Scientist: The starting design is a 91-residue minibinder against a C-type lectin domain-containing protein from the snail Pomacea canaliculata. How does it sit?

Target: MNSVVLTAFAFLLLRECSGQYCRSLWTYYEGSCYIFVNENSNWHDSKSICETLRSHLVEVTSAAENNFVANIVKLHRVTSVWTGLQDFEEDGLFVFSSSLLPLQPTDYSHWQARQPDDGRGGEDCVEIYSSGEWNDNDCDDSRSYPLCEQL

Starting design: QIDYLKRIFRNSSLPKPYAAALIILASIVKVAKEENKNGKSKEEVVEELEEELEEYEEELIERMKEEGKDSEEQIEELKSKFEEIKKYVRQ

Predicted starting complex, target first:
């Protein structure tokens, strides 16, 4: 493989991981590209919207990322955004919808006081408020907004 | 004019996620056109936006195929809506 081809291939890989190569209006943060969708939707529609854009609902794994998400919520002056966490298979066991891996006790979380509450039946989905706090809410609630993440 | 496009997309025959994607793309185009583009001509901005729109169109068509929502009518509706965005880009 000649050096020009190898250099171009490496550049393309870095471009996909760098914020200077996010698509127009996608915001770079720590290796990912994000877009806020200004169309309030329930969780299921929000997930489908993100997947249609070759992305997924945001999956927050650090305090820094959580603060970044909270700032997006503040910037757009909405109540909350949907994340990829849901408990469809087992009430109270939250799972990242993109990887289908469970949220572990040692993983980052920022639950609002007394959250997550007990299962009342039905599906619970996680939203993030402008404060950065997490809330488990009815997945059919349509007052929150999609926030999409793409690597 | 962007609010007009958003209403057209919401009222389309497309499934809701695709209509929402078109609304997002229209918003992306609006902001990109309104930003100061020092160092780029209007023609360069238009060309970049049209290239980006073509990539999204191909991605959405592929997604429709994966979901079994790729009837000739659905594909043509999607392409028609992308033409509406392209008209806005060229203004």
């Amino acid at each position: 493989m000649n050096s020009v081809v190898l250099t171009a291939f490496a550049f393309l890989l870095l471009r996909e991981c760098s914020g200077q190569y996010c698509r127009s209006l996608w915001t770079y943060y720590e290796g990912s590209c994000y877009i806020f969708v200004n169309e309030n939707s329930n969780w299921h529609d929000s997930k489908s919207i993100c997947e249609t854009l070759r992305s997924h609902l945001v999956e927050v794994t650090s305090a820094a990322e959580n603060n970044f998400v909270a700032n997006i919520v503040k910037l757009h002056r909405v109540t909350s955004v949907w994340t990829g966490l849901q408990d469809f298979e087992e009430d109270g066991l939250f799972v990242f919808s993109s990887s289908l891996l469970p949220l572990q006790p040692t993983d980052y979380s920022h639950w609002q006081a007394r959250q997550p509450d007990d299962g009342r039946g039905g599906e619970d989905c996680v939203e993030i408020y402008s404060s950065g706090e997490w809330n488990d809410n009815d997945c059919d609630d349509s007052r929150s907004y999609p926030l999409c993440e793409q690597l | 004019q962007i609010d007009y496009l958003k209403r057209i997309f919401r009222n389309s025959s497309l499934p809701k996620p695709y209509a929402a994607a078109l609304i997002i793309l229209a918003s992306i185009v609006k902001v990109a056109k309104e930003e100061n583009k020092n160092g780029k001509s209007k023609e360069e901005v238009v060309e970049e936006l049209e290239e980006e729109l073509e990539e999204y169109e191909e991605e959405l068509i592929e997604r429709m195929k994966e979901e079994g929502k790729d009837s000739e009518e659905q594909i043509e509706e999607l392409k028609s809506k992308f033409e509406e965005i392209k008209k806005y880009v060229r203004q």

Colleague: All structures and outcomes here are computed predictions, not measurements. The binder's second helix lies across the target's Leu25, Ile35, Val37, Ser48, Ile49 and Thr52, while its third runs past Arg23, Ser24, Trp26 and Glu51 through Arg54. Binder Arg10, Lys16, Glu59 and Arg63 form salt bridges with target Glu39, Asp45, Arg23 and Glu51, respectively.

Scientist: What does changing the binder's tyrosine 56 to phenylalanine do?

Colleague: Predicted binding is weaker. Tyr56, on the third helix, hydrogen-bonds to target Arg23 and Trp26 and rests against Arg23 and Leu53. The variant cannot be placed reliably, suggesting that the missing hydroxyl helps anchor the binder.

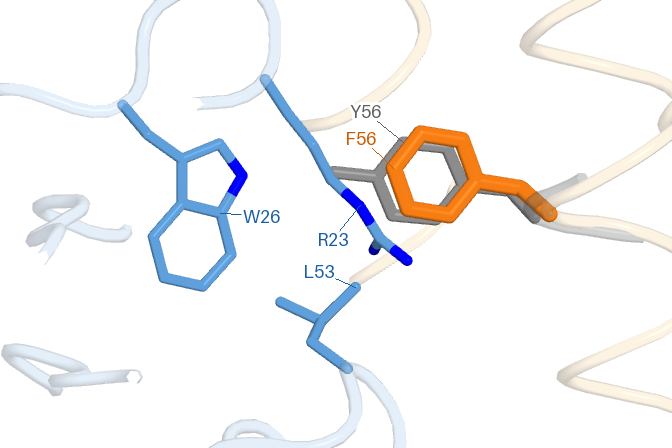
Tyrosine 56 to phenylalanine, overlaid on the earlier pose near target Arg23, Trp26 and Leu53, with the old side chain gray, the new one orange and target residues blue. In every panel, a dashed line is a polar contact in that particular model; the text counts only contacts that most of the models share.

Scientist: And arginine 63 to threonine, along that helix?

Colleague: The prediction is essentially unchanged. The salt bridge and packing with target Glu51 disappear, and threonine only grazes target Arg54. That bridge seems dispensable, and the starting sequence remains the working design.

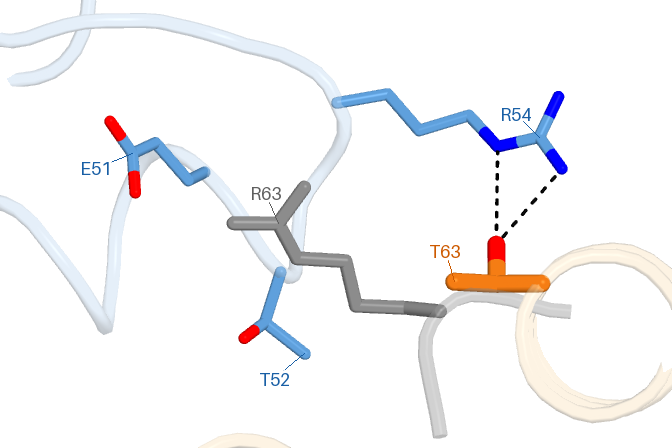
Arginine 63 to threonine, with target Glu51, Thr52 and Arg54.

Scientist: What about alanine 21 to isoleucine, on the second helix?

Colleague: It comes out ahead in the prediction and becomes the working design. Alanine hardly reaches target Thr52 and Leu53, whereas isoleucine nestles against both, probably filling spare nonpolar space. The binder also repositions, and its Arg63 now hydrogen-bonds to the backbone of target Glu51.

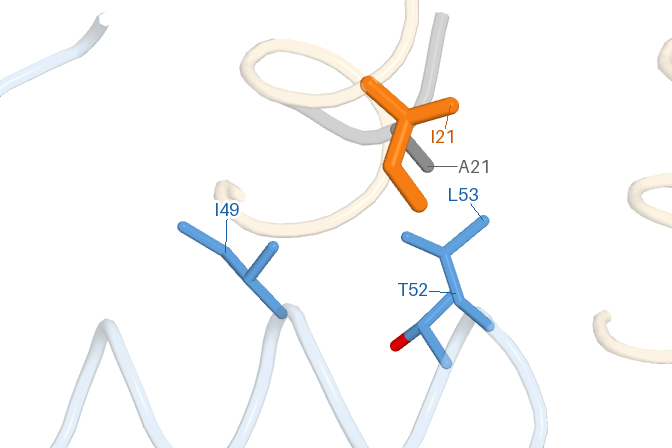
Alanine 21 to isoleucine, with target Ile49, Thr52 and Leu53.

Scientist: Valine 29 to isoleucine?

Colleague: The predicted effect is neutral, so it isn't kept. Neither side chain at this second-helix position holds a contact with the target.

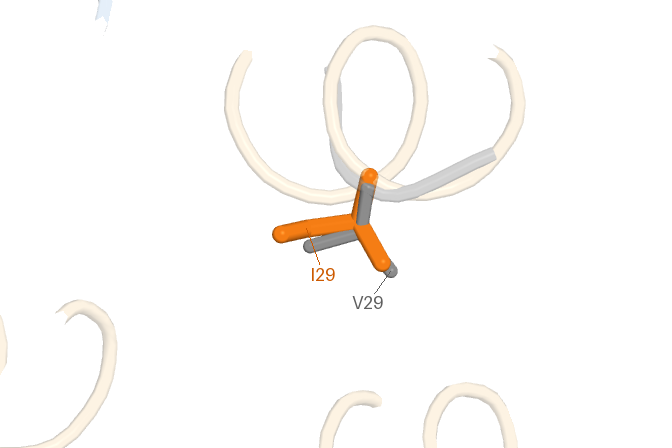
Valine 29 to isoleucine, with the old binder overlaid on the new pose and no target residue near enough to draw.

Scientist: How does alanine 20 to arginine fare?

Colleague: It is much less likely to bind, by the model. Ala20 sits against target Ile49, and with arginine no dependable arrangement emerges. A long, charged side chain probably cannot fit there.

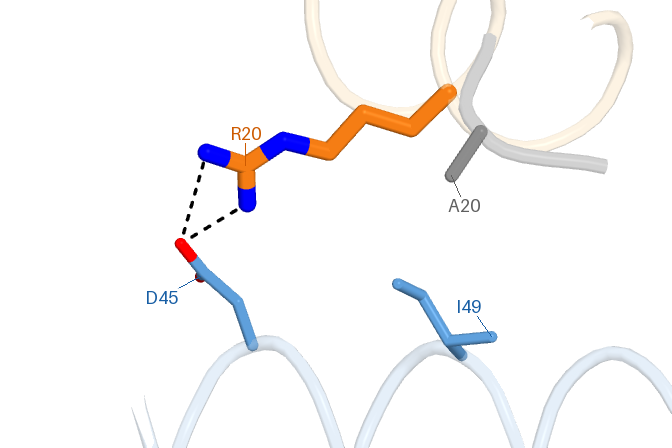
Alanine 20 to arginine, with target Asp45 and Ile49.

Scientist: Next, isoleucine 28 to serine, also on the second helix?

Colleague: Predicted binding is much stronger, and Ser28 joins Ile21 in the working design. Both isoleucine and serine lie against target Leu25, so the contacts don't explain the gain.

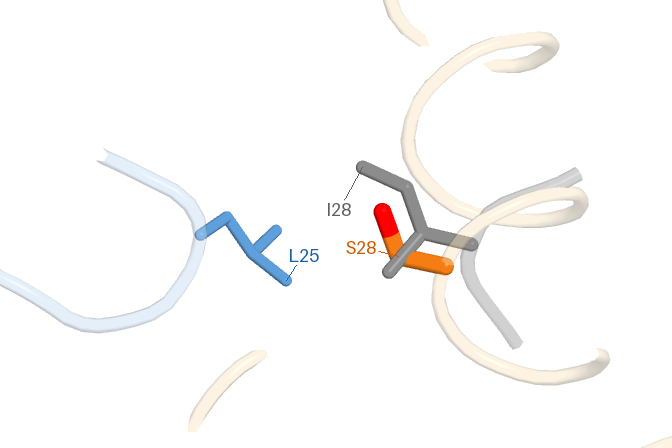
Isoleucine 28 to serine, with target Leu25.

Scientist: What happens with glutamate 62 to tyrosine?

Colleague: That is computed to be highly unfavorable. In the working design, third-helix Glu62 forms a salt bridge with target Arg54. Tyrosine finds no lasting partner, and binder Arg63 and Glu66 lose their contacts with Arg54 too. The negative charge may hold this cluster together.

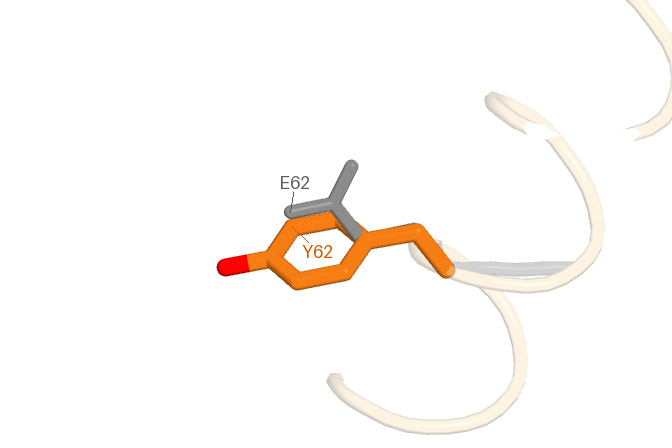
Glutamate 62 to tyrosine, with the old binder overlaid on the new pose and no target residue within drawing range.

Scientist: And leucine 60 to arginine?

Colleague: It falls far behind in the prediction. Leu60, on the third helix, only brushes target Thr52, yet the variant has no trustworthy pose. Perhaps leucine supports the binder's own helix packing, which a charge would disturb.

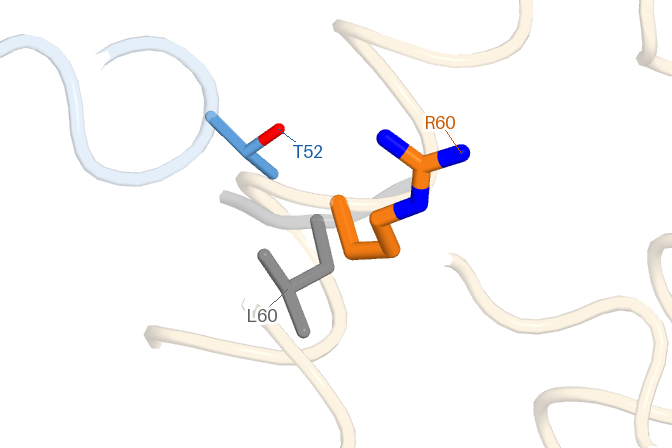
Leucine 60 to arginine, overlaid on the earlier pose beside target Thr52.

Scientist: Glutamate 67 to aspartate, farther along?

Colleague: The predicted effect is negative. Glutamate just reaches target Thr52, the shorter aspartate doesn't, and binder Arg63 stops leaning on target Arg54. Aspartate's poorer fit in helices may contribute.

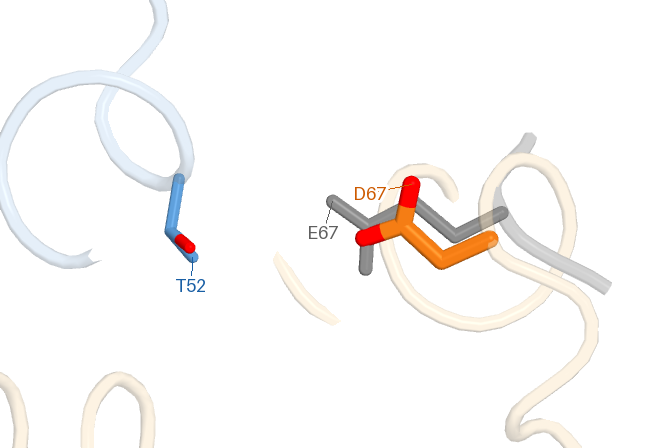
Glutamate 67 to aspartate, with target Thr52.

Scientist: What about glutamate 59 to glutamine?

Colleague: It comes out level in the prediction and isn't adopted. The salt bridge to target Arg23 becomes a hydrogen bond, so a neutral polar partner apparently suffices, even though binder Arg63 loses contacts with target Glu51 and Arg54.

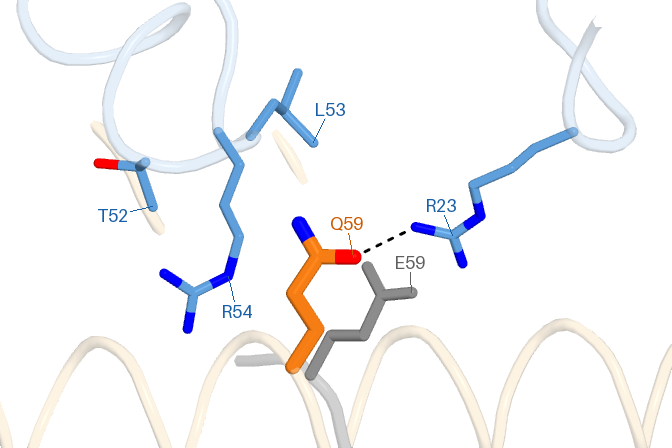
Glutamate 59 to glutamine, with target Arg23, Thr52, Leu53 and Arg54.

Scientist: Back at position 60, leucine to alanine?

Colleague: Predicted binding is much weaker. The light touch on target Thr52 goes, and binder Tyr56 loses its contact with target Leu25. Together with the arginine result, this suggests that leucine's nonpolar bulk helps position its neighbors.

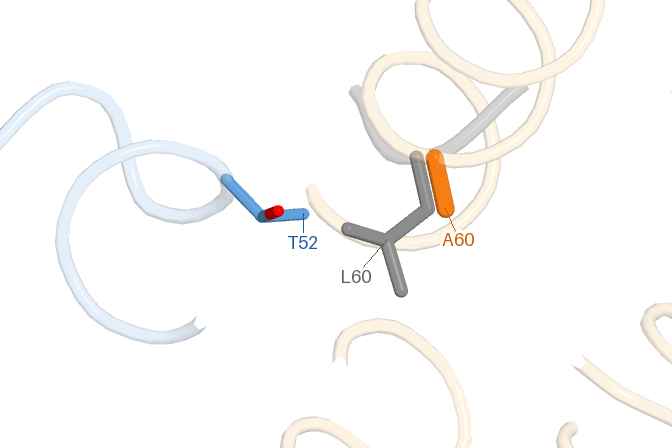
Leucine 60 to alanine, with target Thr52.

Scientist: And tyrosine 56 to alanine?

Colleague: By the model, it is far less likely to bind. Tyrosine here fits against target Arg23, Leu25 and Leu53, and hydrogen-bonds to Trp26 and the backbone of the target's Ser24. With both ring and hydroxyl gone, the binder's placement becomes uncertain.

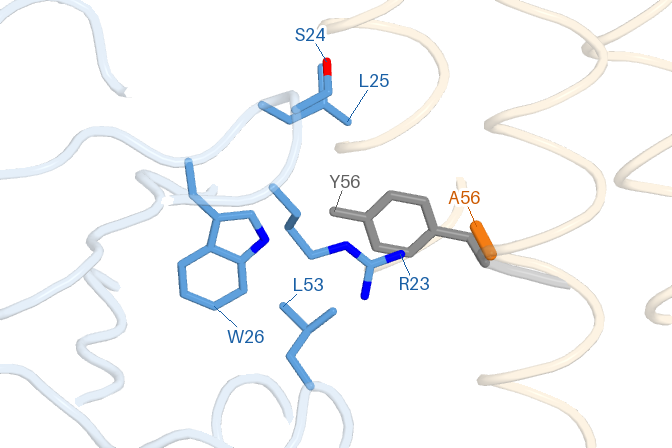
Tyrosine 56 to alanine, overlaid on the earlier pose near target Arg23, Ser24, Leu25, Trp26 and Leu53.

Scientist: How about alanine 20 to leucine?

Colleague: The predicted effect is strongly negative. Leucine keeps the contact with target Ile49 and also reaches target Glu39, but more contact needn't mean a better fit. Since arginine also fares poorly, size is the likely problem.

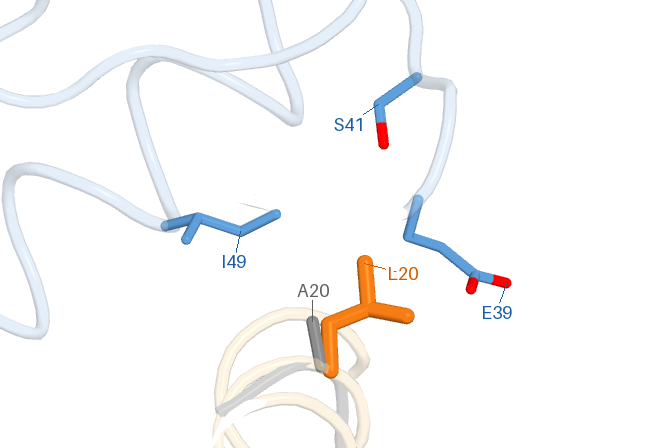
Alanine 20 to leucine, with the old binder overlaid on the new pose near target Glu39, Ser41 and Ile49.

Scientist: Tyrosine 56 to tryptophan?

Colleague: That replacement is computed to be very unfavorable. The larger ring still meets target Arg23 and Leu53, but loses Leu25 and the hydrogen bonds to the target's Ser24 and Trp26. As with phenylalanine, an aromatic ring alone seems insufficient.

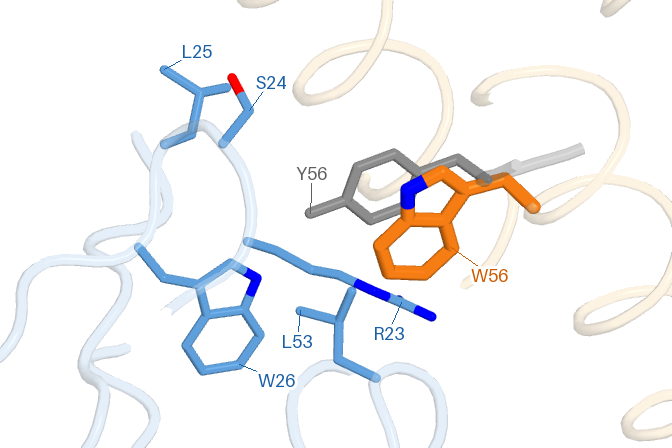
Tyrosine 56 to tryptophan, with target Arg23, Ser24, Leu25, Trp26 and Leu53.

Scientist: What does glutamate 66 to leucine do?

Colleague: The variant comes out behind in the prediction. Leucine cannot replace this third-helix glutamate's salt bridge with target Arg54, and binder Arg63 loses touch with Arg54 too. That target arginine appears to favor acidic neighbors.

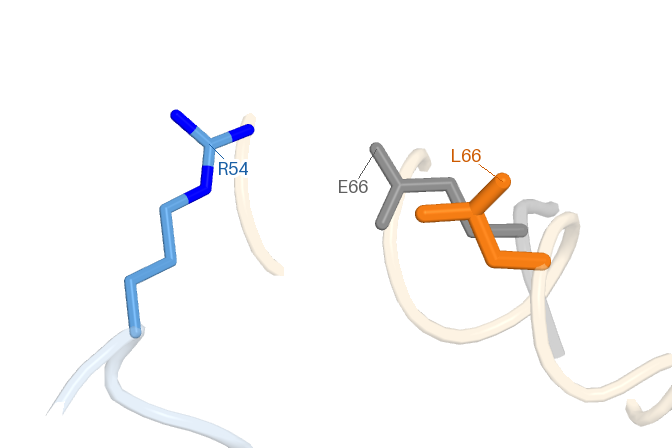
Glutamate 66 to leucine, with target Arg54.

Scientist: And glutamate 59 to tyrosine?

Colleague: Predicted binding is weaker. Tyrosine abandons target Arg23 to lie against Thr52 and Arg54, hydrogen-bonding to the Thr52 backbone. The binder moves, gaining contacts elsewhere but losing, among others, its Lys16 salt bridge to target Asp45. Glutamine keeps hold of Arg23, which may explain why it is tolerated and tyrosine isn't.

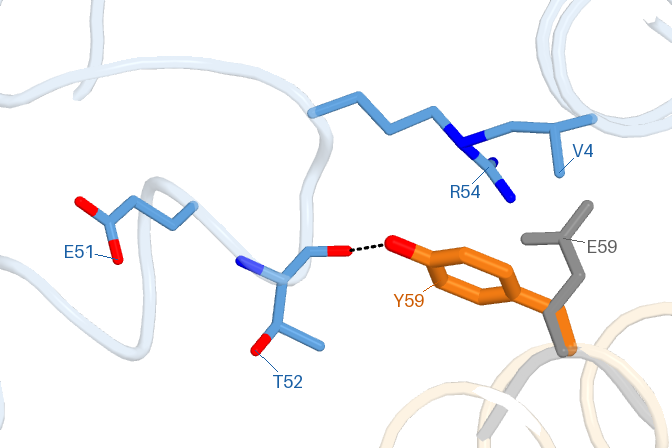
Glutamate 59 to tyrosine, with the old binder overlaid on the new pose near target Val4, Glu51, Thr52 and Arg54.

Scientist: Arginine 63 to serine?

Colleague: It is less likely to bind, by the model. Arg63 hydrogen-bonds to the backbone of target Glu51 and Thr52 and lies along Arg54 despite their like charges, while serine only skims Thr52 and Arg54. The earlier threonine replacement may have cost little because arginine lacked those backbone bonds in the starting design.

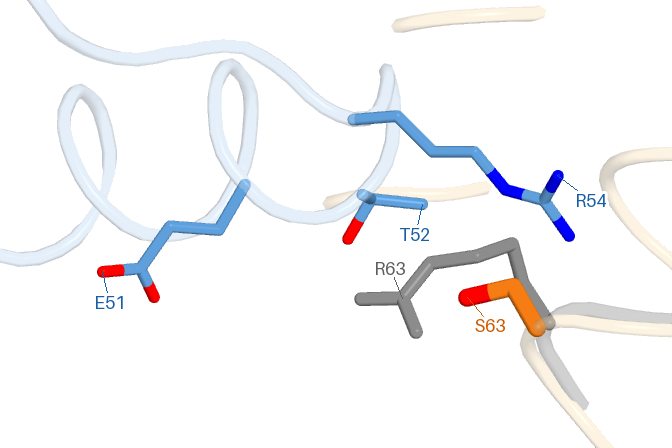
Arginine 63 to serine, with target Glu51, Thr52 and Arg54.

Scientist: What about the binder's isoleucine 24 to serine, on the second helix?

Colleague: It comes out far ahead in the prediction and is kept. Serine preserves the contact with target Val37 and adds hydrogen bonds to the backbone of target Phe36 and Asn38, while binder Ala20 gains contact with target Glu39. A small hydroxyl-bearing side chain probably suits this exposed backbone, which isoleucine's side chain cannot hydrogen-bond to.

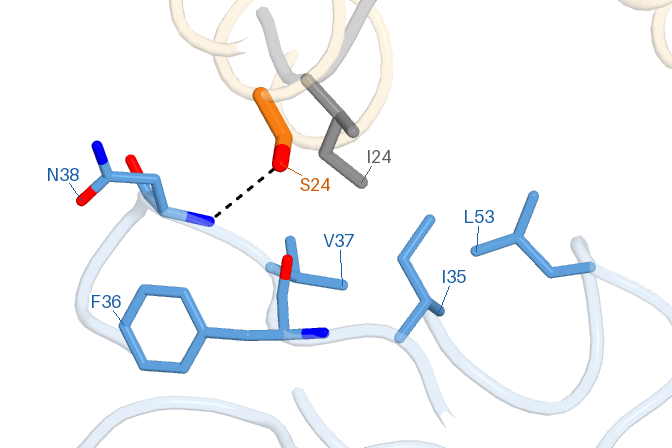
Isoleucine 24 to serine, with target Ile35, Phe36, Val37, Asn38 and Leu53.

Scientist: Which design is best overall?

Colleague: The one combining alanine 21 to isoleucine, isoleucine 28 to serine and isoleucine 24 to serine. Its predicted binding is much stronger than the starting design's, and its interface is modelled with confidence.

Final design: QIDYLKRIFRNSSLPKPYAAILISLASSVKVAKEENKNGKSKEEVVEELEEELEEYEEELIERMKEEGKDSEEQIEELKSKFEEIKKYVRQ

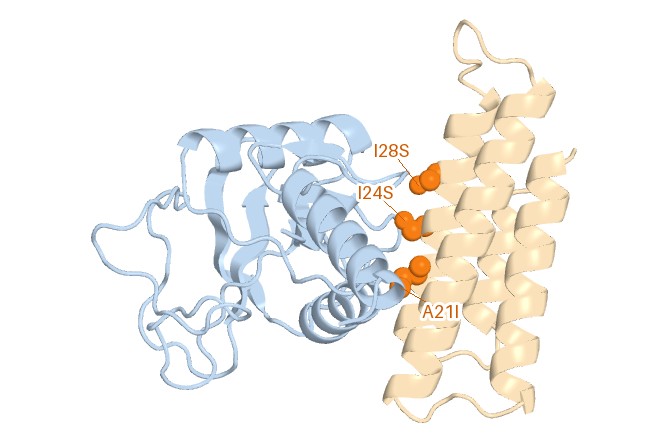
The final complex, with the target pale blue, the binder pale orange and side chains that differ from the start as orange spheres.

Scientist: So what does this target want from a binder?

Colleague: On the second helix, the predictions favor a small residue at 20 against target Ile49, and a larger nonpolar one at 21 against target Thr52 and Leu53. They prefer serine to isoleucine at 24, facing the target's Phe36 and Asn38 backbone, and at 28, beside target Leu25.

On the third helix, they favor tyrosine at 56 for both packing and hydrogen bonds, glutamate or glutamine at 59 for target Arg23, and leucine at 60. Glutamates at 62 and 66 suit target Arg54, and arginine at 63 suits the backbone of target Glu51 and Thr52. The predictions argue against bulk at 20, tyrosine at 59, removing the hydroxyl at 56, shrinking or charging 60, shortening 67, and stripping away the acidic partners of target Arg54.